Editing a minibinder against a Chloroflexota ABM domain-containing protein

The target is an ABM domain-containing protein from Chloroflexota.

Target sequence: MIVSVLSRKTAITDPDEWDRRAGRLLERLRPLLERQPGFLGIELSHGEGDSMTEVTRWRSLADCQHYVRDGAAATAATISDALLPTAPYPNGAWTRETREVET

Starting minibinder: MSLLEEVEKLVRGIASGTDPDAAEELARLLKSLNEEERERVFSFLYERYDPEQIVFLISYDGGYFARKFLEFLERNR

Predicted starting complex, target first:
């Protein structure tokens, strides 16, 4: 199993508001992600302050790499288009780490 | 070129987290551009950054420019 971890910033710092908004966001992401070959699951997490993490899980490295090249931009656009607040994440670097996890 | 140089400065400020106003400034800059200028900016970014990163960089005001960038990607397959 392949795990891809995207770390970034969010304008949402309130954990309760995060939980509510993350649920609605996942409902909008599901149709996009379920169409991606090899998709197994997604989790959104709120870190300390303005941090957030997206974890996606994939059947194979090739499926994950295809998503990152061709699908992840559409997911990012959906997050940006559908967000409450709609402001982009004002600061911070993006990191994506991909690793194999034995099953 | 001052347009692309300004874009690069703002993008570096966003990615490094050193300029808290850079994302809003980039959104204002993109709004000020005509279609041809915006295509030049998209081309410049596409040569230098992953598409996902570009979408995050240009989405301060929501998804409008991100959707325009996705149309650009389709034309450049």

Every structure and binding outcome here comes from computer prediction, and none has been measured.

The first variant gives the binder alanine in place of Glu52, asparagine in place of Ser59 and tyrosine in place of Leu70. The starting design has no reliable placement on the target, so the old contacts are unknown. Do these edits make a better or a worse predicted binder?

Result: A worse one. The variant cannot be placed either, leaving no contacts to explain why. An edit is carried forward only when its variant improves on the parent sequence, the best design so far, so these are dropped.

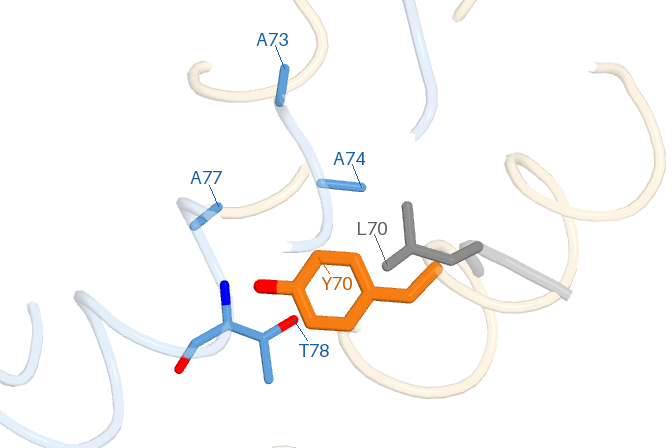
Tyrosine in place of binder Leu70 near target Ala73, Ala74 and Ala77, with the old side chain gray, the new one orange and the target's residues blue. These views use one predicted model apiece and draw its polar contacts as dashes; a bond that most other predictions lack is treated as absent in the text.

Next comes leucine in place of Phe56, in the binder's fourth helix, again with no known contacts. Is this variant predicted to bind more strongly or more weakly than the parent sequence?

Result: More strongly, and the edit is kept. The binder now settles on the target, with Leu56 against target Trp94. Leucine is still hydrophobic but smaller, and may fit where a rigid ring does not.

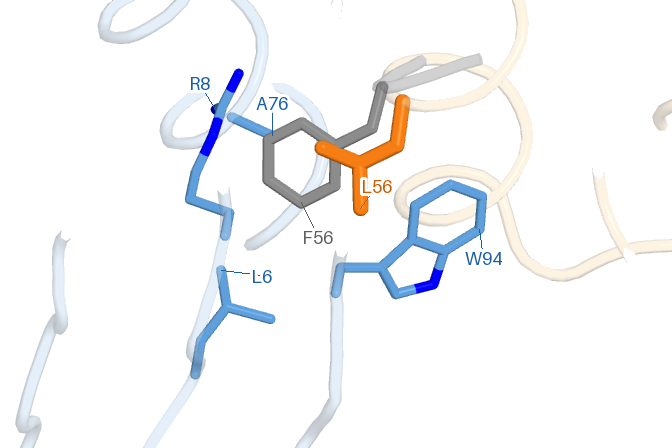
Leucine in place of binder Phe56, with target Leu6, Arg8, Ala76 and Trp94.

The neighboring binder residue, Leu57, also rests against target Trp94. Which way does glutamate in place of Leu57 shift predicted affinity?

Result: Sharply downward, with no dependable binding arrangement left. A charged group is probably a poor substitute for a hydrocarbon against the tryptophan's ring.

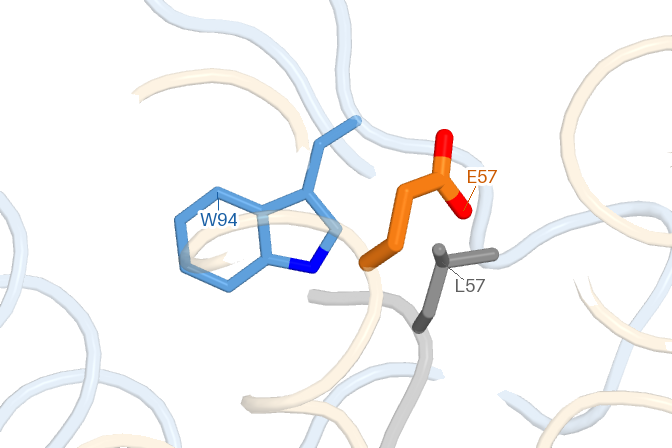
Glutamate in place of binder Leu57, with target Trp94.

Binder Leu56 lies against target Trp94. If glutamine in place of Leu56 were the only edit, would predicted binding stay the same?

Result: No, it would fall steeply, and the complex becomes uncertain. Glutamine is close to leucine in size but polar, suggesting that this spot needs nonpolar character as well as fit.

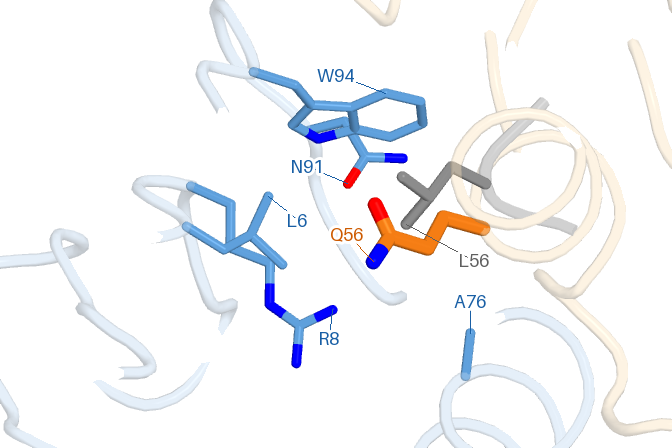
Glutamine in place of binder Leu56, with target Leu6, Arg8 and Trp94.

Binder Glu52, in the same helix, touches target Ala72 and forms a salt bridge with target Arg96. What affinity change is expected with glutamine in place of Glu52?

Result: A large decrease, and the binder loses its defined position. Glutamine keeps the shape but removes the charge, so the salt bridge is likely what matters.

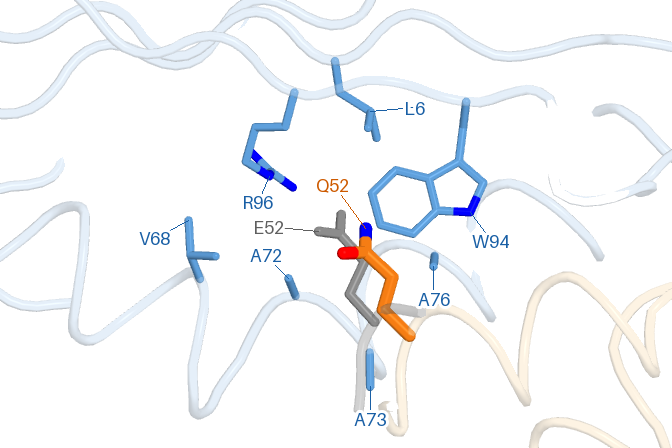
Glutamine in place of binder Glu52, with target Ala72, Trp94 and Arg96.

Another variant combines lysine in place of Ala15, glutamate in place of Gln53 and lysine in place of Asp61. Ala15 grazes target Pro90, Gln53 grazes target Trp94, and Asp61, in a loop, has no lasting contact. Is the set predicted to be beneficial, detrimental or neutral?

Result: Beneficial, and all three edits join the parent sequence. Lys61 lies against target Thr86 and makes a backbone-to-backbone hydrogen bond with target Pro85, while binder Gly63 gains a backbone hydrogen bond to target Asp81. Lys15 makes no stable contact, and Glu53 only brushes target Trp94. A better-seated loop is a plausible reason, though no edit can take the credit alone.

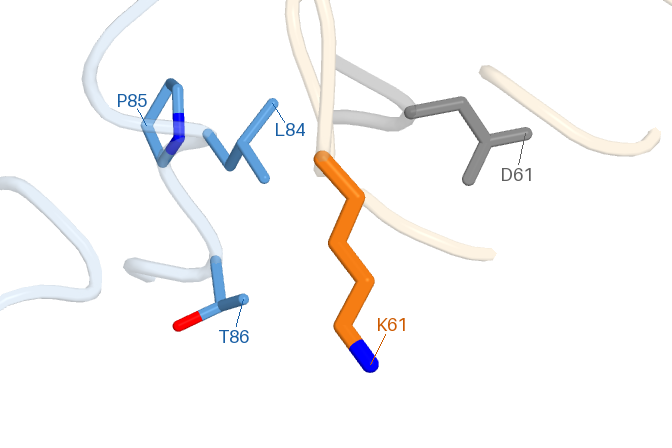
Lysine in place of binder Asp61, with target Leu84, Pro85 and Thr86.

Pro51, at the start of the binder's fourth helix, just reaches target Arg69 and Ala73. Does phenylalanine in place of Pro51 make a better or a worse predicted binder?

Result: A much worse one, with no trustworthy placement. Such light contacts do not explain the loss. Proline may help start the helix, or the ring may be too bulky.

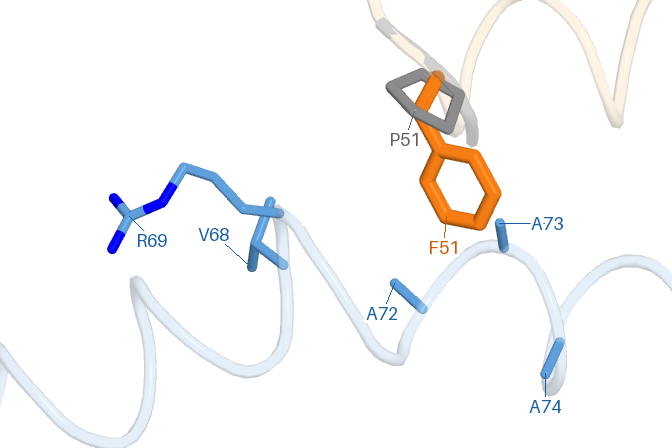
Phenylalanine in place of binder Pro51, overlaid on the parent's pose, with target Arg69, Ala72 and Ala73.

Now take tyrosine in place of Lys15, phenylalanine in place of Pro51 and arginine in place of Lys61. Lys15 has no regular partner, Pro51 skims target Arg69 and Ala73, and Lys61 engages target Pro85 and Thr86. Is predicted binding stronger or weaker?

Result: Far weaker, and the complex is unresolved. Phe51 does similar harm alone, so this says little about the other two edits.

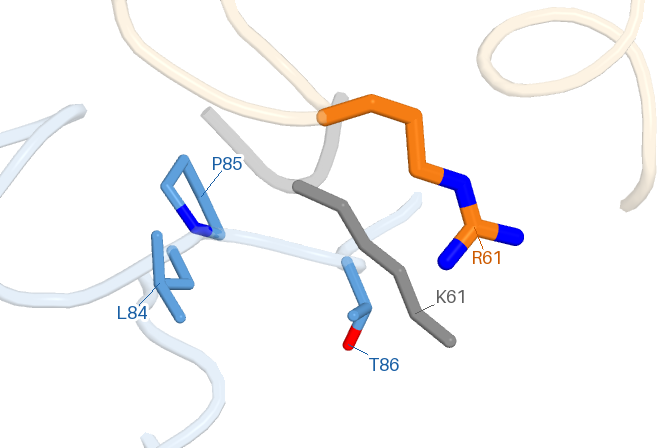
Arginine in place of binder Lys61, overlaid on the parent's pose, with target Leu84, Pro85 and Thr86.

Ile14, in the binder's first helix, lightly touches target Tyr89 and Pro90. In which direction does methionine in place of Ile14 move predicted affinity?

Result: Steeply downward, and the binder shifts. Met14 makes a backbone-to-backbone hydrogen bond with target Gly92, and binder Tyr46 and Tyr49 bond through their backbones to target Arg69. But binder Glu52 leaves target Ala72, and binder Val55 leaves target Ala73 and Ala76. The new bonds apparently do not make up for the lost packing.

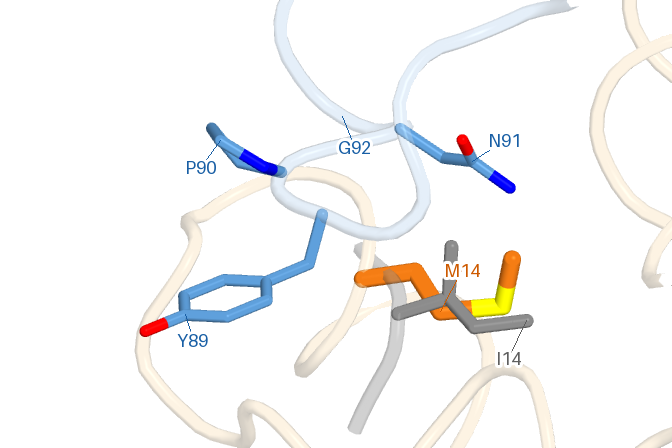
Methionine in place of binder Ile14, with target Tyr89, Pro90 and Gly92.

Binder Lys61 bonds to the backbone of target Pro85 and leans on target Thr86. With isoleucine in place of Lys61, would predicted binding remain the same?

Result: No, it would decrease. Ile61 has no lasting contact, binder Gly63 and Arg67 lose their bonds to target Asp81, and binder Ala66 leaves target Ala77. Binder Leu56 gains target Ala76 and binder Arg77 bonds to the backbone of target Asp70, without making up the difference. The side chain at 61 seems to influence how the whole loop sits.

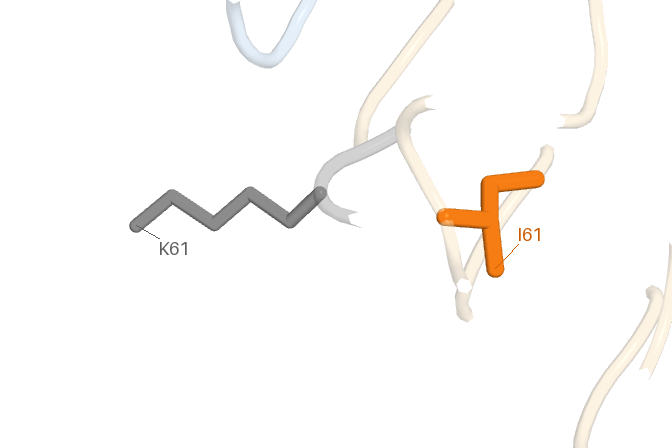
Isoleucine in place of binder Lys61, with the old binder overlaid on the new pose and no target residue near enough to draw.

Back at binder Ile14, on the fringe of target Tyr89 and Pro90, what affinity change is expected with leucine in place of Ile14?

Result: A large decrease, with no clear docking position. Isoleucine's slight contacts do not account for this. Since methionine also fares poorly, its exact shape may matter, perhaps within the binder's own fold.

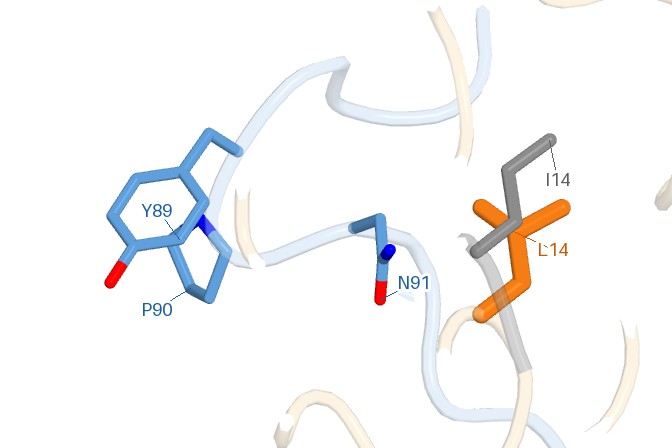
Leucine in place of binder Ile14, with target Tyr89, Pro90 and Asn91.

Consider valine in place of Ile14, threonine in place of Glu52 and leucine in place of Val55. On the target, Ile14 brushes Tyr89 and Pro90, Glu52 meets Ala72 and Arg96, and Val55 sits on Ala73, Ala76 and Ala77. Is the predicted effect beneficial, detrimental or neutral?

Result: Strongly detrimental, leaving the binder's position in doubt. Threonine cannot form the salt bridge, and leucine may crowd the alanines, but the effects cannot be separated.

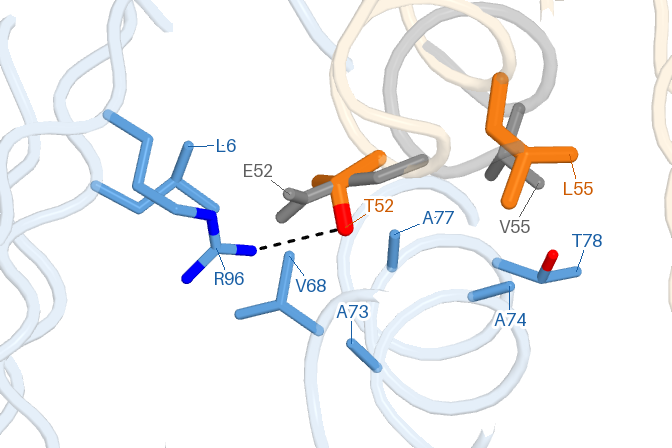
Threonine in place of binder Glu52 and leucine in place of Val55, with target Ala73, Ala77 and Arg96.

The next variant has glycine in place of Leu56, glutamate in place of Lys61 and serine in place of Arg77. Leu56 now nestles among target Arg8, Tyr89 and Trp94, Lys61 meets target Pro85 and Thr86, and Arg77 has no steady partner. Is it a better or a worse predicted binder?

Result: Much worse, with no credible complex. Glycine removes a packing side chain and tends to weaken helices, making it one likely contributor.

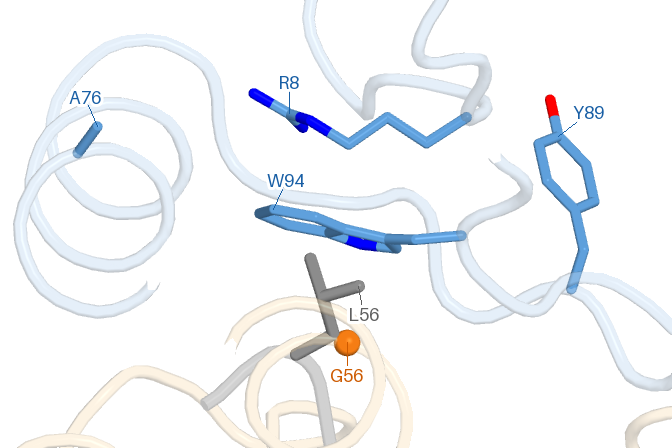
Glycine in place of binder Leu56, with target Arg8, Tyr89 and Trp94.

Three adjacent edits put glutamate in place of Pro51, aspartate in place of Glu52 and arginine in place of Glu53. On the target, Pro51 grazes Arg69 and Ala73, Glu52 contacts Ala72 and Arg96, and Glu53 grazes Trp94. Is binding predicted to be stronger or weaker?

Result: Far weaker, and the binder cannot be placed reliably. Aspartate keeps the charge but may be too short for the salt bridge, though either neighboring edit could also be responsible.

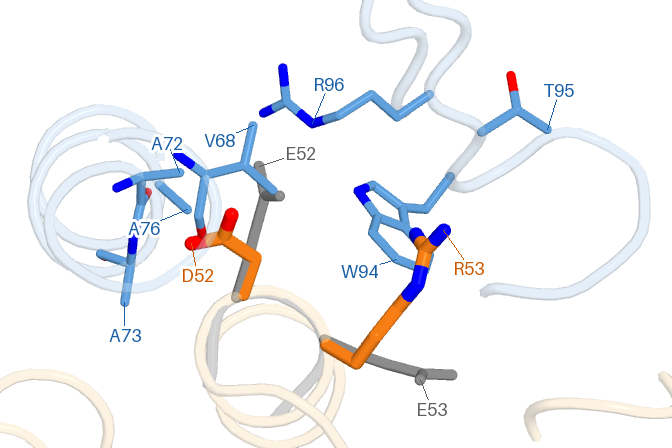
Aspartate in place of binder Glu52 and arginine in place of Glu53, overlaid on the parent's pose, with target Trp94 and Arg96.

Another combination is isoleucine in place of Pro20, glutamine in place of Glu52 and lysine in place of Glu53. Pro20, in a loop, skims target Pro88, Glu52 pairs with target Arg96, and Glu53 skims target Trp94. Which way does predicted affinity go?

Result: Far downward, with no settled arrangement. Gln52 was already damaging alone, so the lost salt bridge could be explanation enough.

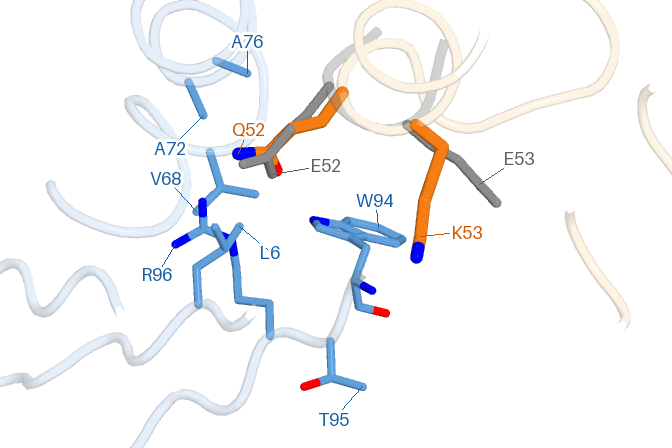
Glutamine in place of binder Glu52 and lysine in place of Glu53, overlaid on the parent's pose, with target Trp94 and Arg96.

Suppose the binder has methionine in place of Leu56, leucine in place of Gly62 and lysine in place of Leu70. On the target, Leu56 contacts Arg8, Tyr89 and Trp94, Gly62 lightly touches Ser80, Asp81, Leu84 and Pro85, and Leu70 covers Ala73 and Ala74. Would predicted binding stay the same?

Result: No, it would drop greatly, and the complex is ill defined. Leucine may overfill the glycine's space, and lysine brings charge to a nonpolar patch, but no edit is isolated.

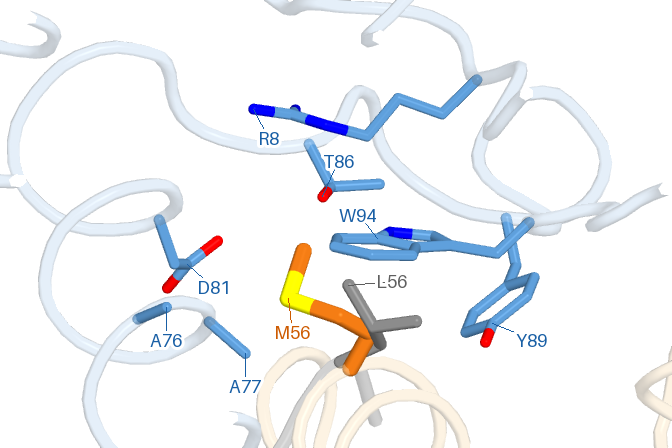
Methionine in place of binder Leu56, with target Arg8, Tyr89 and Trp94.

Binder Lys61 holds the loop against target Pro85 and Thr86. What affinity change is expected with glutamate in place of Lys61 on its own?

Result: A decrease. Glu61 keeps neither contact. Aspartate and isoleucine also fail to engage here, so lysine's long, positively charged side chain may help position the backbone.

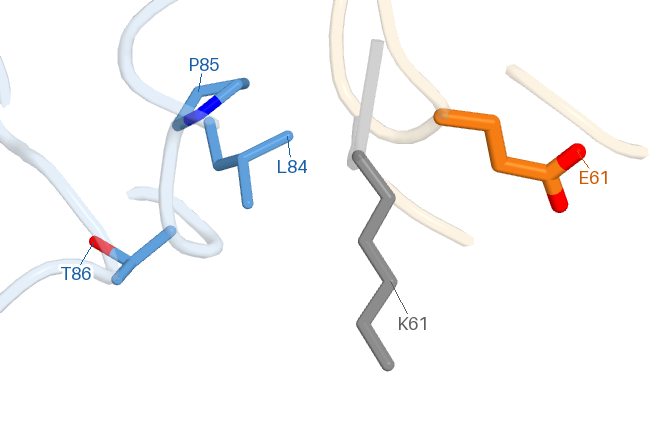
Glutamate in place of binder Lys61, with target Leu84, Pro85 and Thr86.

Binder Glu53 makes only glancing contact with target Trp94. Is leucine in place of Glu53 predicted to be beneficial, detrimental or neutral?

Result: Beneficial, and the edit is kept. Leu53 fits against target Tyr89 and Trp94, and binder Lys15 now reaches target Tyr89, although binder Ser59 loses a hydrogen bond to target Ser80. Leucine probably covers these aromatic rings better than polar glutamine or glutamate.

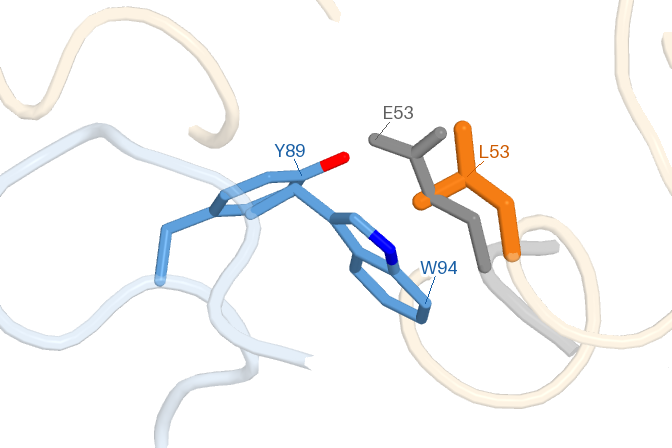
Leucine in place of binder Glu53, with target Tyr89 and Trp94.

Around the binder's loop, take aspartate in place of Ser59, threonine in place of Tyr60 and lysine in place of Gly63. On the target, Ser59 brushes Arg8, Ser80 and Pro85, Tyr60 rests on Thr86, and the Gly63 backbone bonds to Asp81. Is this a better or a worse predicted binder?

Result: A much worse one, without a reliable placement. Losing the tyrosine ring or crowding the glycine's position could each unseat the loop.

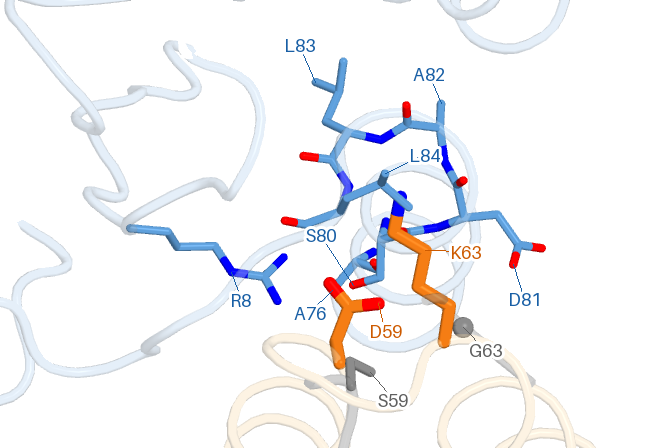
Lysine in place of binder Gly63 and aspartate in place of Ser59, overlaid on the parent's pose, with target Arg8, Ser80 and Asp81.

The best design overall carries Lys15, Leu53, Leu56 and Lys61. It is predicted to bind far better than the start, with a confidently modelled interface.

Final sequence: MSLLEEVEKLVRGIKSGTDPDAAEELARLLKSLNEEERERVFSFLYERYDPELIVLLISYKGGYFARKFLEFLERNR

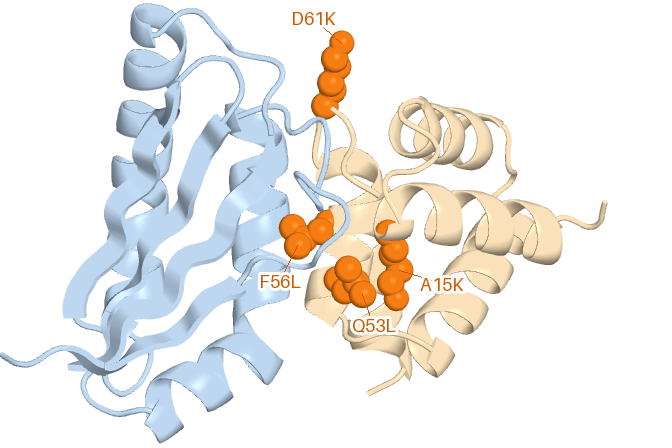
The whole final complex, with the target pale blue, the binder pale orange and side chains that differ from the start as orange spheres.

The predictions favor a hydrophobic face on the binder's fourth helix, with Leu53 against target Tyr89 and Trp94, Leu56 against target Leu6, Arg8 and Trp94, and leucine retained at 57. Beside them, binder position 52 does best as glutamate, paired with target Arg96. In the first helix, Ile14 meets target Pro88 and Tyr89, and Lys15 also touches that tyrosine.

Binder Val55, Ala66 and Leu70 cover the target's helical alanines at 73, 74, 76 and 77 with nonpolar side chains, though none was edited alone. In the binder's loop, Tyr60 and Lys61 rest on target Thr86, with Lys61 also reaching target Ala11 and the Pro85 backbone. Binder Arg67 and the Gly63 backbone hold target Asp81.

The predictions disfavor glutamine or phenylalanine at binder position 56, glutamate at 57, loss of the charge at 52, phenylalanine at 51, and isoleucine or glutamate at 61. They also favor leaving Ile14 alone, since even leucine and methionine sharply reduce computed binding.